Scientist: A tryptophan sits beside two loops on our target, a U-box domain-containing protein from Emiliania huxleyi, and our nanobody is modelled against that patch.

The target: MRQRWRRERRRKRPPSVEEEEPPADFICPITTEVMVDPVMAADGHAYERTAIERWLATKSTSPLTGEALEFTRLFPSHILRRQIREWRGR

The starting nanobody, numbered sequentially along its chain: DVQLVESGGGLVQPGGSLRLSCAASGFTSSLRAMGWFRQAPGKEREFIGGILIITGKAYYAVSVKGRFTISRDNSKNTLYLQMNSLRPEDTAVYYCAASDGRDSAPAEGYDYWGQGTLVTVSS

Predicted complex (target, then binder):
């Protein structure tokens, strides 16, 4: 299966940042950015709410595995949200 | 352009193990994700697992979870698939794939593909 052959890749790479790298668990698998509003999906993974909602608008599959989700309801992760805010406040 | 070359395929007995390698070359920017797919004769290509390059976090399809492990070497130019407890239904051509698209979900955003390496699990 070929999704797409190649997209335009003319953007410059972002500058390197020397700040402490965020823990992997704080990074949204879709956006590759630290989450602001983490929600848990049926696949057991956390995502940025806006990113997973956009995904689920047209699909009912895991963004990570491509397998069908048992349900599409999302659950806020208040613990992860607090951990991320505390990490950012450092 | 990125080139992906798989190797390590072959014939193996049920219950055996095999390690596949995927050498990535020719890219001008960091890849976002790398993954493994397989296609058995007469079937659609199946995603089996991948790794997010920035975090190093691996993820797996249910059919292989616990039996297959994805890793990268320290040079970060080679992706590995360690396959254990192999079964006849794992017989397929295995493909390495990669994405450099930042806003694509890992499961569906692969732009680069290897030629494949055949794995046959048979007694």
């Amino acid at each position: 299966m070929r999704q797409r052959w190649r997209r335009e890749r003319r953007r410059k790479r972002p500058p390197s940042v020397e700040e402490e790298e965020p823990p992997a668990d704080f990074i949204c698998p879709i956006t590759t950015e630290v989450m602001v509003d983490p929600v848990m999906a049926a696949d057991g993974h956390a995502y940025e709410r806006t990113a997973i909602e956009r995904w689920l608008a047209t699909k009912s599959t895991s963004p990570l595995t491509g397998e069908a989700l048992e349900f599409t309801r999302l659950f806020p992760s208040h613990i992860l949200r607090r951990q991320i805010r505390e990490w950012r406040g450092r | 352009d990125v080139q992906l070359v798989e190797s390590g395929g072959g014939l193996v007995q049920p219950g055996g193990s095999l390690r596949l390698s995927c050498a990535a070359s020719g890219f001008t920017s960091s890849l976002r994700a790398m993954g493994w797919f397989r296609q058995a004769p007469g079937k659609e290509r199946e995603f089996i697992g991948g790794i997010l390059i920035i975090t190093g976090k691996a993820y797996y399809a249910v059919s292989v979870k616990g039996r297959f492990t994805i890793s990268r070497d320290n040079s970060k130019n080679t992706l590995y698939l360690q396959m254990n407890s192999l079964r006849p239904e794992d017989t397929a051509v295995y493909y390495c794939a990669a994405s450099d698209g930042r806003d694509s979900a890992p499961a569906e955003g692969y732009d680069y593909w290897g030629q494949g390496t055949l794995v046959t699990v048979s007694s």

Colleague: Every structure and outcome here is a computed view of the interface, with nothing measured at the bench. Edited residues are always the binder's, and the residues they touch are the target's. The baseline is the best design so far.

Scientist: Take G101→P + A105→K, in CDR3. G101 has no stable contact, while A105 rests against that tryptophan, target W55, and P63.

Colleague: The mutant ranks worse and has no reliable pose. Lysine may suit this nonpolar spot poorly, or proline may distort the loop.

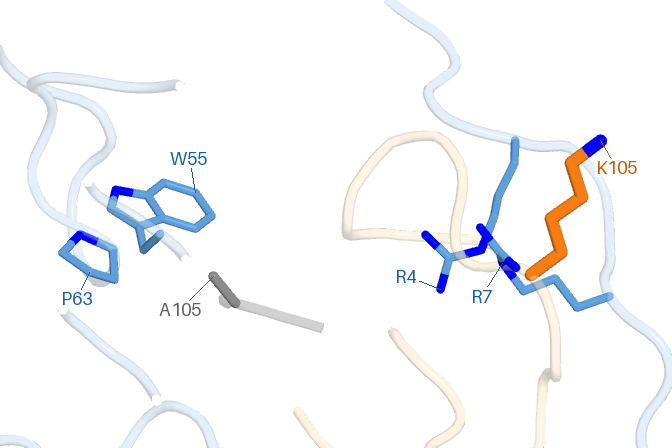
A105→K overlaid on the earlier pose near target R4, R7, W55 and P63, with the old side chain gray, the new orange and target residues blue. Dashes in these pictures mark polar contacts in a single prediction; the text counts only contacts that most of the models share.

Scientist: What about Y59→W + S104→D? Y59 in CDR2 lies against L64, and S104 in CDR3 grazes I30.

Colleague: Predicted binding is reduced, and the pose is uncertain. Tryptophan could be too bulky, and aspartate brings charge toward a hydrophobic side chain.

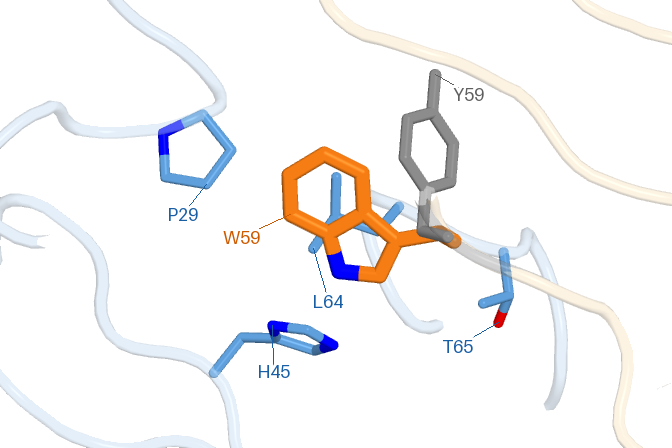
Y59→W overlaid on the earlier pose, near target H45, L64 and T65.

Scientist: And Y59→L + A105→L, at the contacts with L64 and with W55 and P63?

Colleague: It ranks lower and cannot be placed confidently. Hydrophobicity alone seems insufficient at one or both positions.

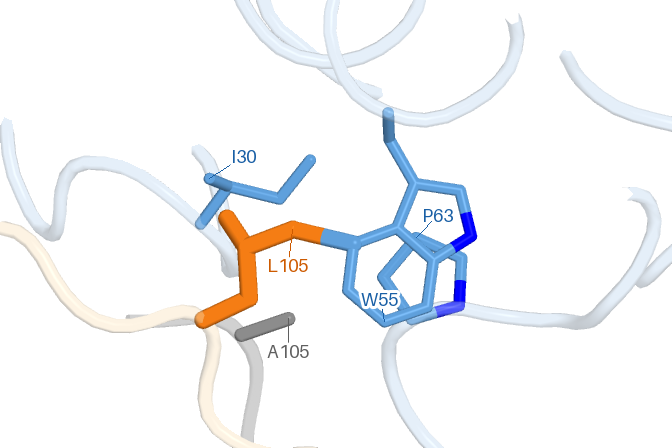
A105→L near target I30, W55 and P63.

Scientist: T55→Y + E108→Q? Binder T55 in CDR2 touches A24 and I27. E108 in CDR3 meets target W55 and forms a salt bridge with K59.

Colleague: This is expected to be a weaker binder, with no dependable pose. Neutral glutamine cannot keep the salt bridge, though tyrosine's size might also matter.

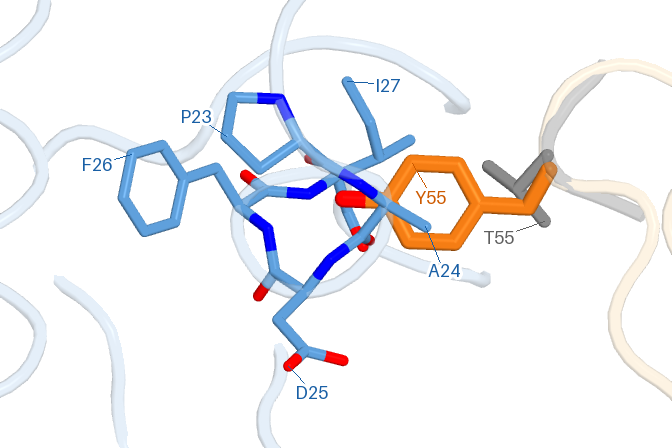
T55→Y overlaid on the earlier pose, near target A24 and I27.

Scientist: Consider R102→K + S104→I, in CDR3. R102 has no lasting partner, and S104 brushes I30.

Colleague: It ranks far better and becomes the baseline. K102 still lacks a partner and I104 only brushes I30, so the contacts don't explain the gain.

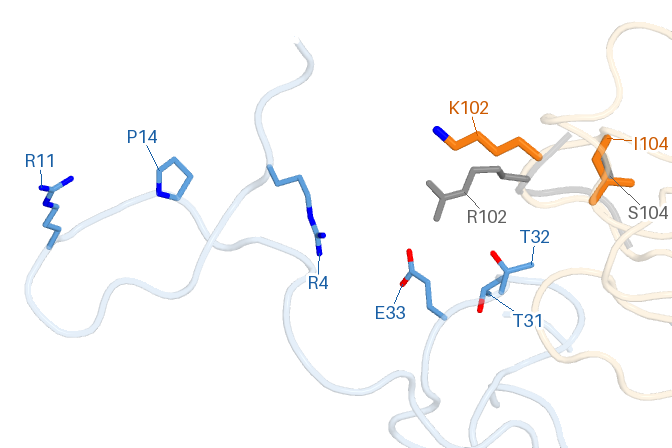
R102→K + S104→I near target T31, T32 and E33.

Scientist: R32→S + A107→Y? Binder R32 in CDR1 now just grazes target T32. A107 in CDR3 sits against P63, with a hydrogen bond between their backbones.

Colleague: The pair is predicted to impair binding greatly. S32 has no stable contact, while Y107 keeps the hydrogen bond but leans on T65 and G66. Serine may be too short, or tyrosine too large to nestle against P63.

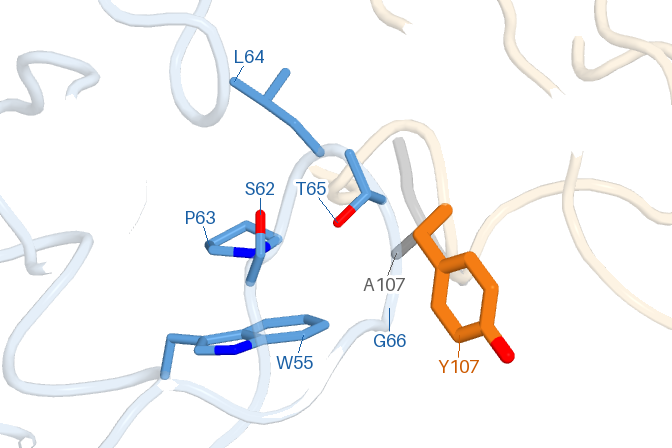
A107→Y near target P63, T65 and G66.

Scientist: In CDR2, L52→I + K57→F? L52 contacts P29 and L64, while K57 touches A24 and pairs with D25.

Colleague: That ranks lower. I52 hardly reaches P29, and F57 moves to H45 and L64. The new packing probably doesn't repay the lost salt bridge and leucine contacts.

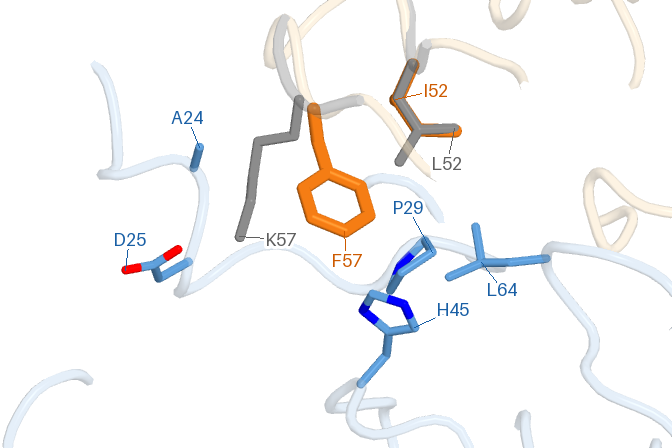
L52→I + K57→F near target D25, P29, H45 and L64.

Scientist: How about I104→F + A105→P? I104 skims I30, and A105 lies against W55 and P63.

Colleague: Predicted binding is reduced. F104 still skims I30, and P105 adds I30 to alanine's contacts, so packing offers no clear explanation. Proline might constrain the loop unfavorably.

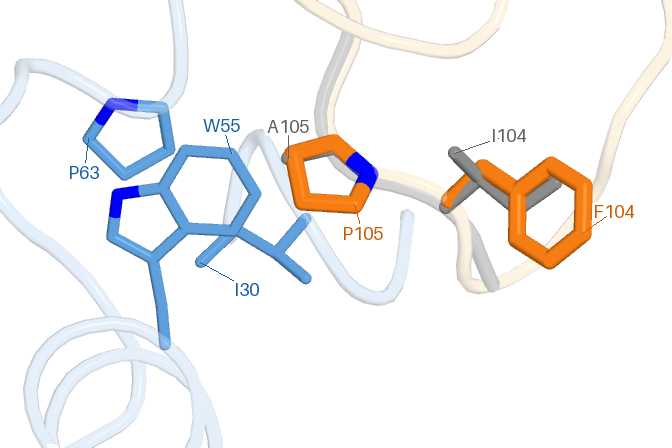
I104→F + A105→P near target I30, W55 and P63.

Scientist: R32→H + A107→V? Again, the old residues graze T32 and hold P63, respectively.

Colleague: This mutant ranks higher and is the new baseline. H32 hydrogen-bonds to the P29 backbone and rests on T32. V107 keeps the backbone bond while touching W55, P63 and T65. Both appear to fit more closely, so neither gets sole credit.

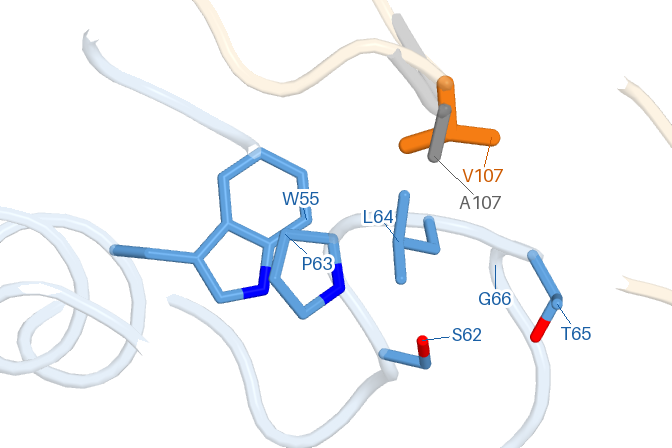
A107→V near target W55, P63 and T65.

Scientist: T55→W + E108→F? The threonine touches A24 and I27, and the glutamate meets target W55 and pairs with K59.

Colleague: It ranks far worse. The new tryptophan adds E21 and P22, and F108 touches target W55 and K59, but the salt bridge is gone and binder L52 loses L64. As with glutamine, the missing charge is a plausible cause.

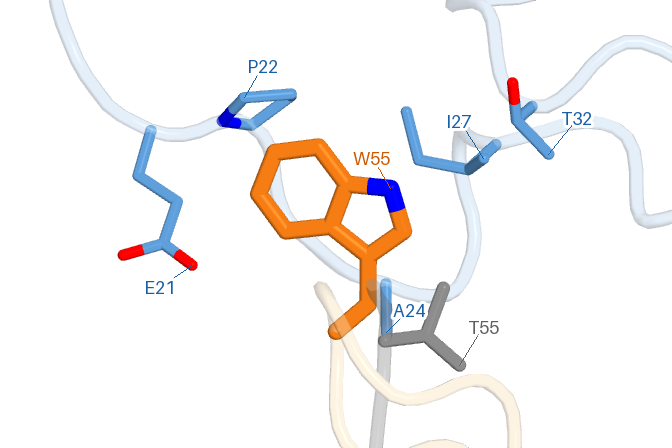
T55→W near target E21, P22, A24 and I27.

Scientist: And I54→S + I104→F? I54 in CDR2 lightly touches I27 and T32, as I104 does I30.

Colleague: Predicted binding is sharply reduced. S54 keeps the faint contacts, F104 gains a backbone bond with I30, and binder V107 reaches L64. However, binder H32 and V62 lose their hydrogen bonds to P29 and E67, and L52 loses L64, suggesting a costly shift across the interface.

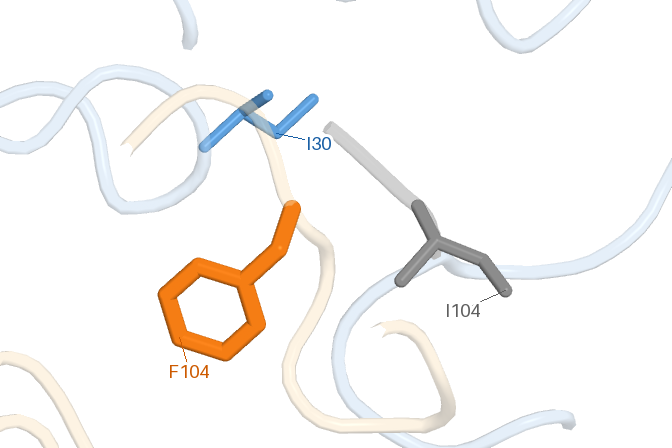
I104→F beside target I30.

Scientist: What of L52→Y + E108→W? L52 lies against P29 and L64, and E108 against W55 and K59.

Colleague: A much weaker binder is expected, and no trustworthy pose emerges. Two large rings may crowd the interface, and the negative charge is again removed.

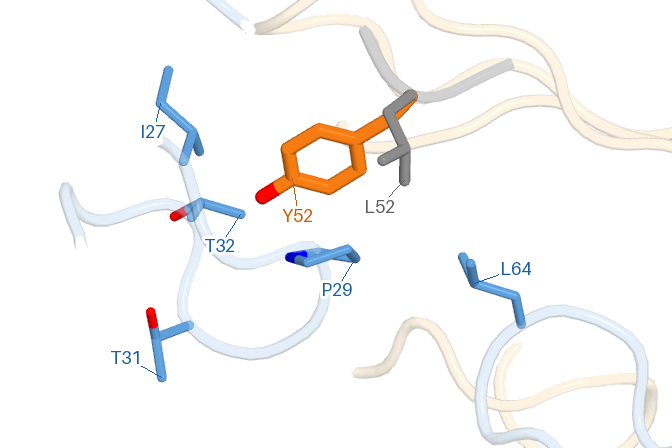
L52→Y overlaid on the earlier pose, near target P29 and L64.

Scientist: Y59→M + P106→L? Both old residues touch L64, and P106 in CDR3 also meets P29 and I30.

Colleague: It ranks far lower, with its placement unresolved. Proline may be shaping the loop, or flexible methionine may be a poor substitute for tyrosine's flat ring.

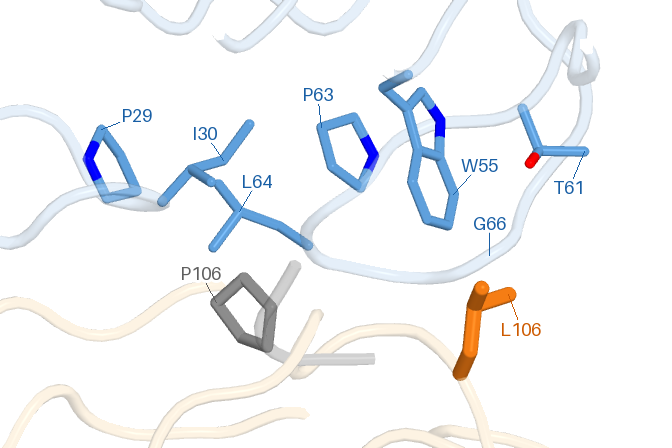
P106→L overlaid on the earlier pose, near target P29, I30 and L64.

Scientist: S99→V + D100→R? Neither CDR3 residue has a consistent target contact.

Colleague: The pair is predicted to improve binding and joins the baseline. Neither new residue holds the target, but binder K102 gains a salt bridge with E33 and H32 reaches I30, while L52 loses L64 and P106 loses P29. The effect is probably indirect, through loop shape or charge.

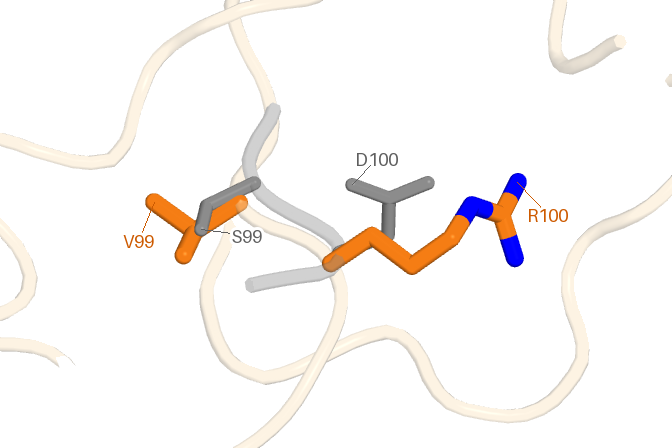
S99→V + D100→R, with no target residue near enough to draw.

Scientist: I54→V + V107→T? I54 now rests on I27, and V107 contacts W55, P63 and T65.

Colleague: The mutant ranks much worse. V54 switches to T32, while T107 adds a hydrogen bond to P63 and trades W55 for L64. Binder Y59 gains H45, but H32 loses P29 and I30, and K102 loses E33. The extra polar bond apparently cannot offset those losses.

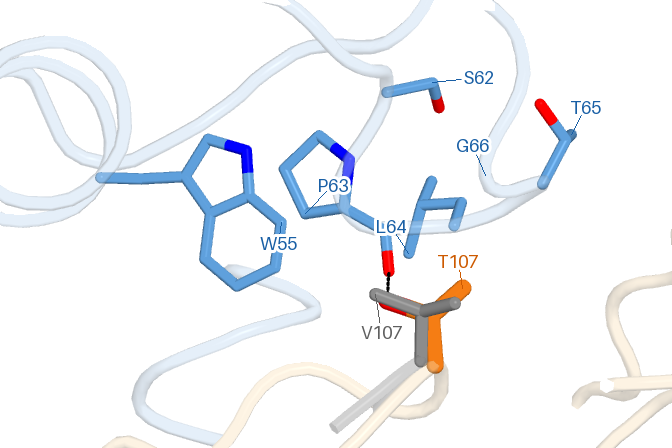
V107→T near target W55, P63, L64 and T65.

Scientist: I104→L + P106→F? I104 now shares a backbone bond with I30, and P106 sits against L64.

Colleague: Predicted binding is greatly reduced. Both contacts persist, F106 adds a backbone bond with P63, and binder Y59 gains H45. Yet binder H32 loses P29 and I30, and V62 loses its bond to E67. Reshaping CDR3 may pull other regions out of register.

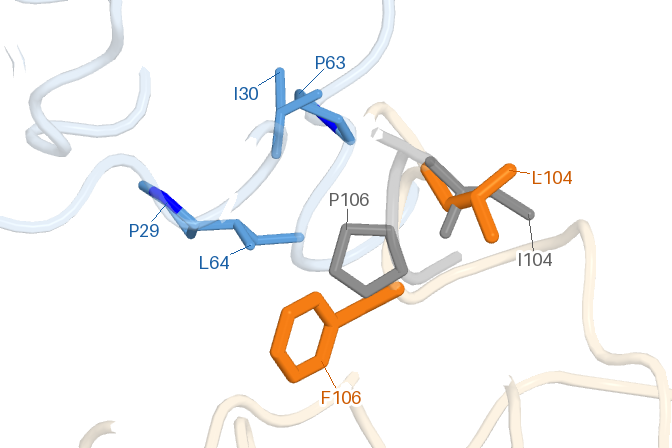
I104→L + P106→F near target P29, I30, P63 and L64.

Scientist: Which design ranks highest overall?

Colleague: The one carrying R32→H + S99→V + D100→R + R102→K + S104→I + A107→V. It ranks far better than the start, with a confidently predicted interface.

Its sequence: DVQLVESGGGLVQPGGSLRLSCAASGFTSSLHAMGWFRQAPGKEREFIGGILIITGKAYYAVSVKGRFTISRDNSKNTLYLQMNSLRPEDTAVYYCAAVRGKDIAPVEGYDYWGQGTLVTVSS

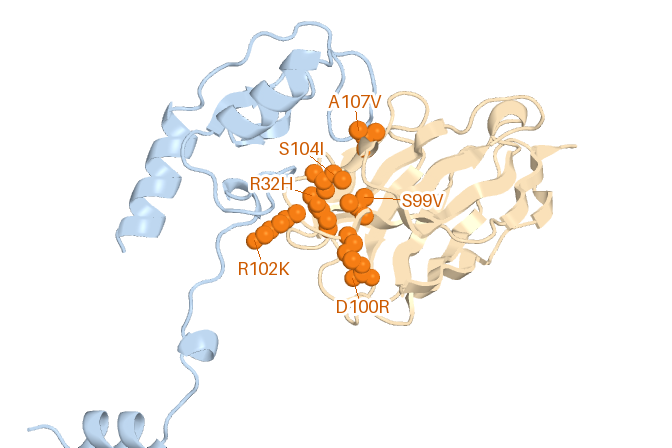
The final complex, with the target pale blue, the binder pale orange and side chains changed from the start as orange spheres.

Scientist: So what does this target want from a binder?

Colleague: The predictions favor compact nonpolar residues, binder A105, P106 and V107, over target W55, P63, L64 and T65, with binder Y59 and framework F47 alongside. At target P29 and I30, they favor binder H32 and L52, plus backbone bonds from D103 and I104. Binder I54 and T55 cover target I27. Complementary charges surround this packing: binder K57 with target D25, K102 with E33, and E108 with K59.

They disfavor mutants that bring large aromatic rings into these contacts, remove salt bridges, replace P106, or gain local contacts at the expense of H32's hydrogen bond. Because the edits came in pairs, each single-position preference remains an inference.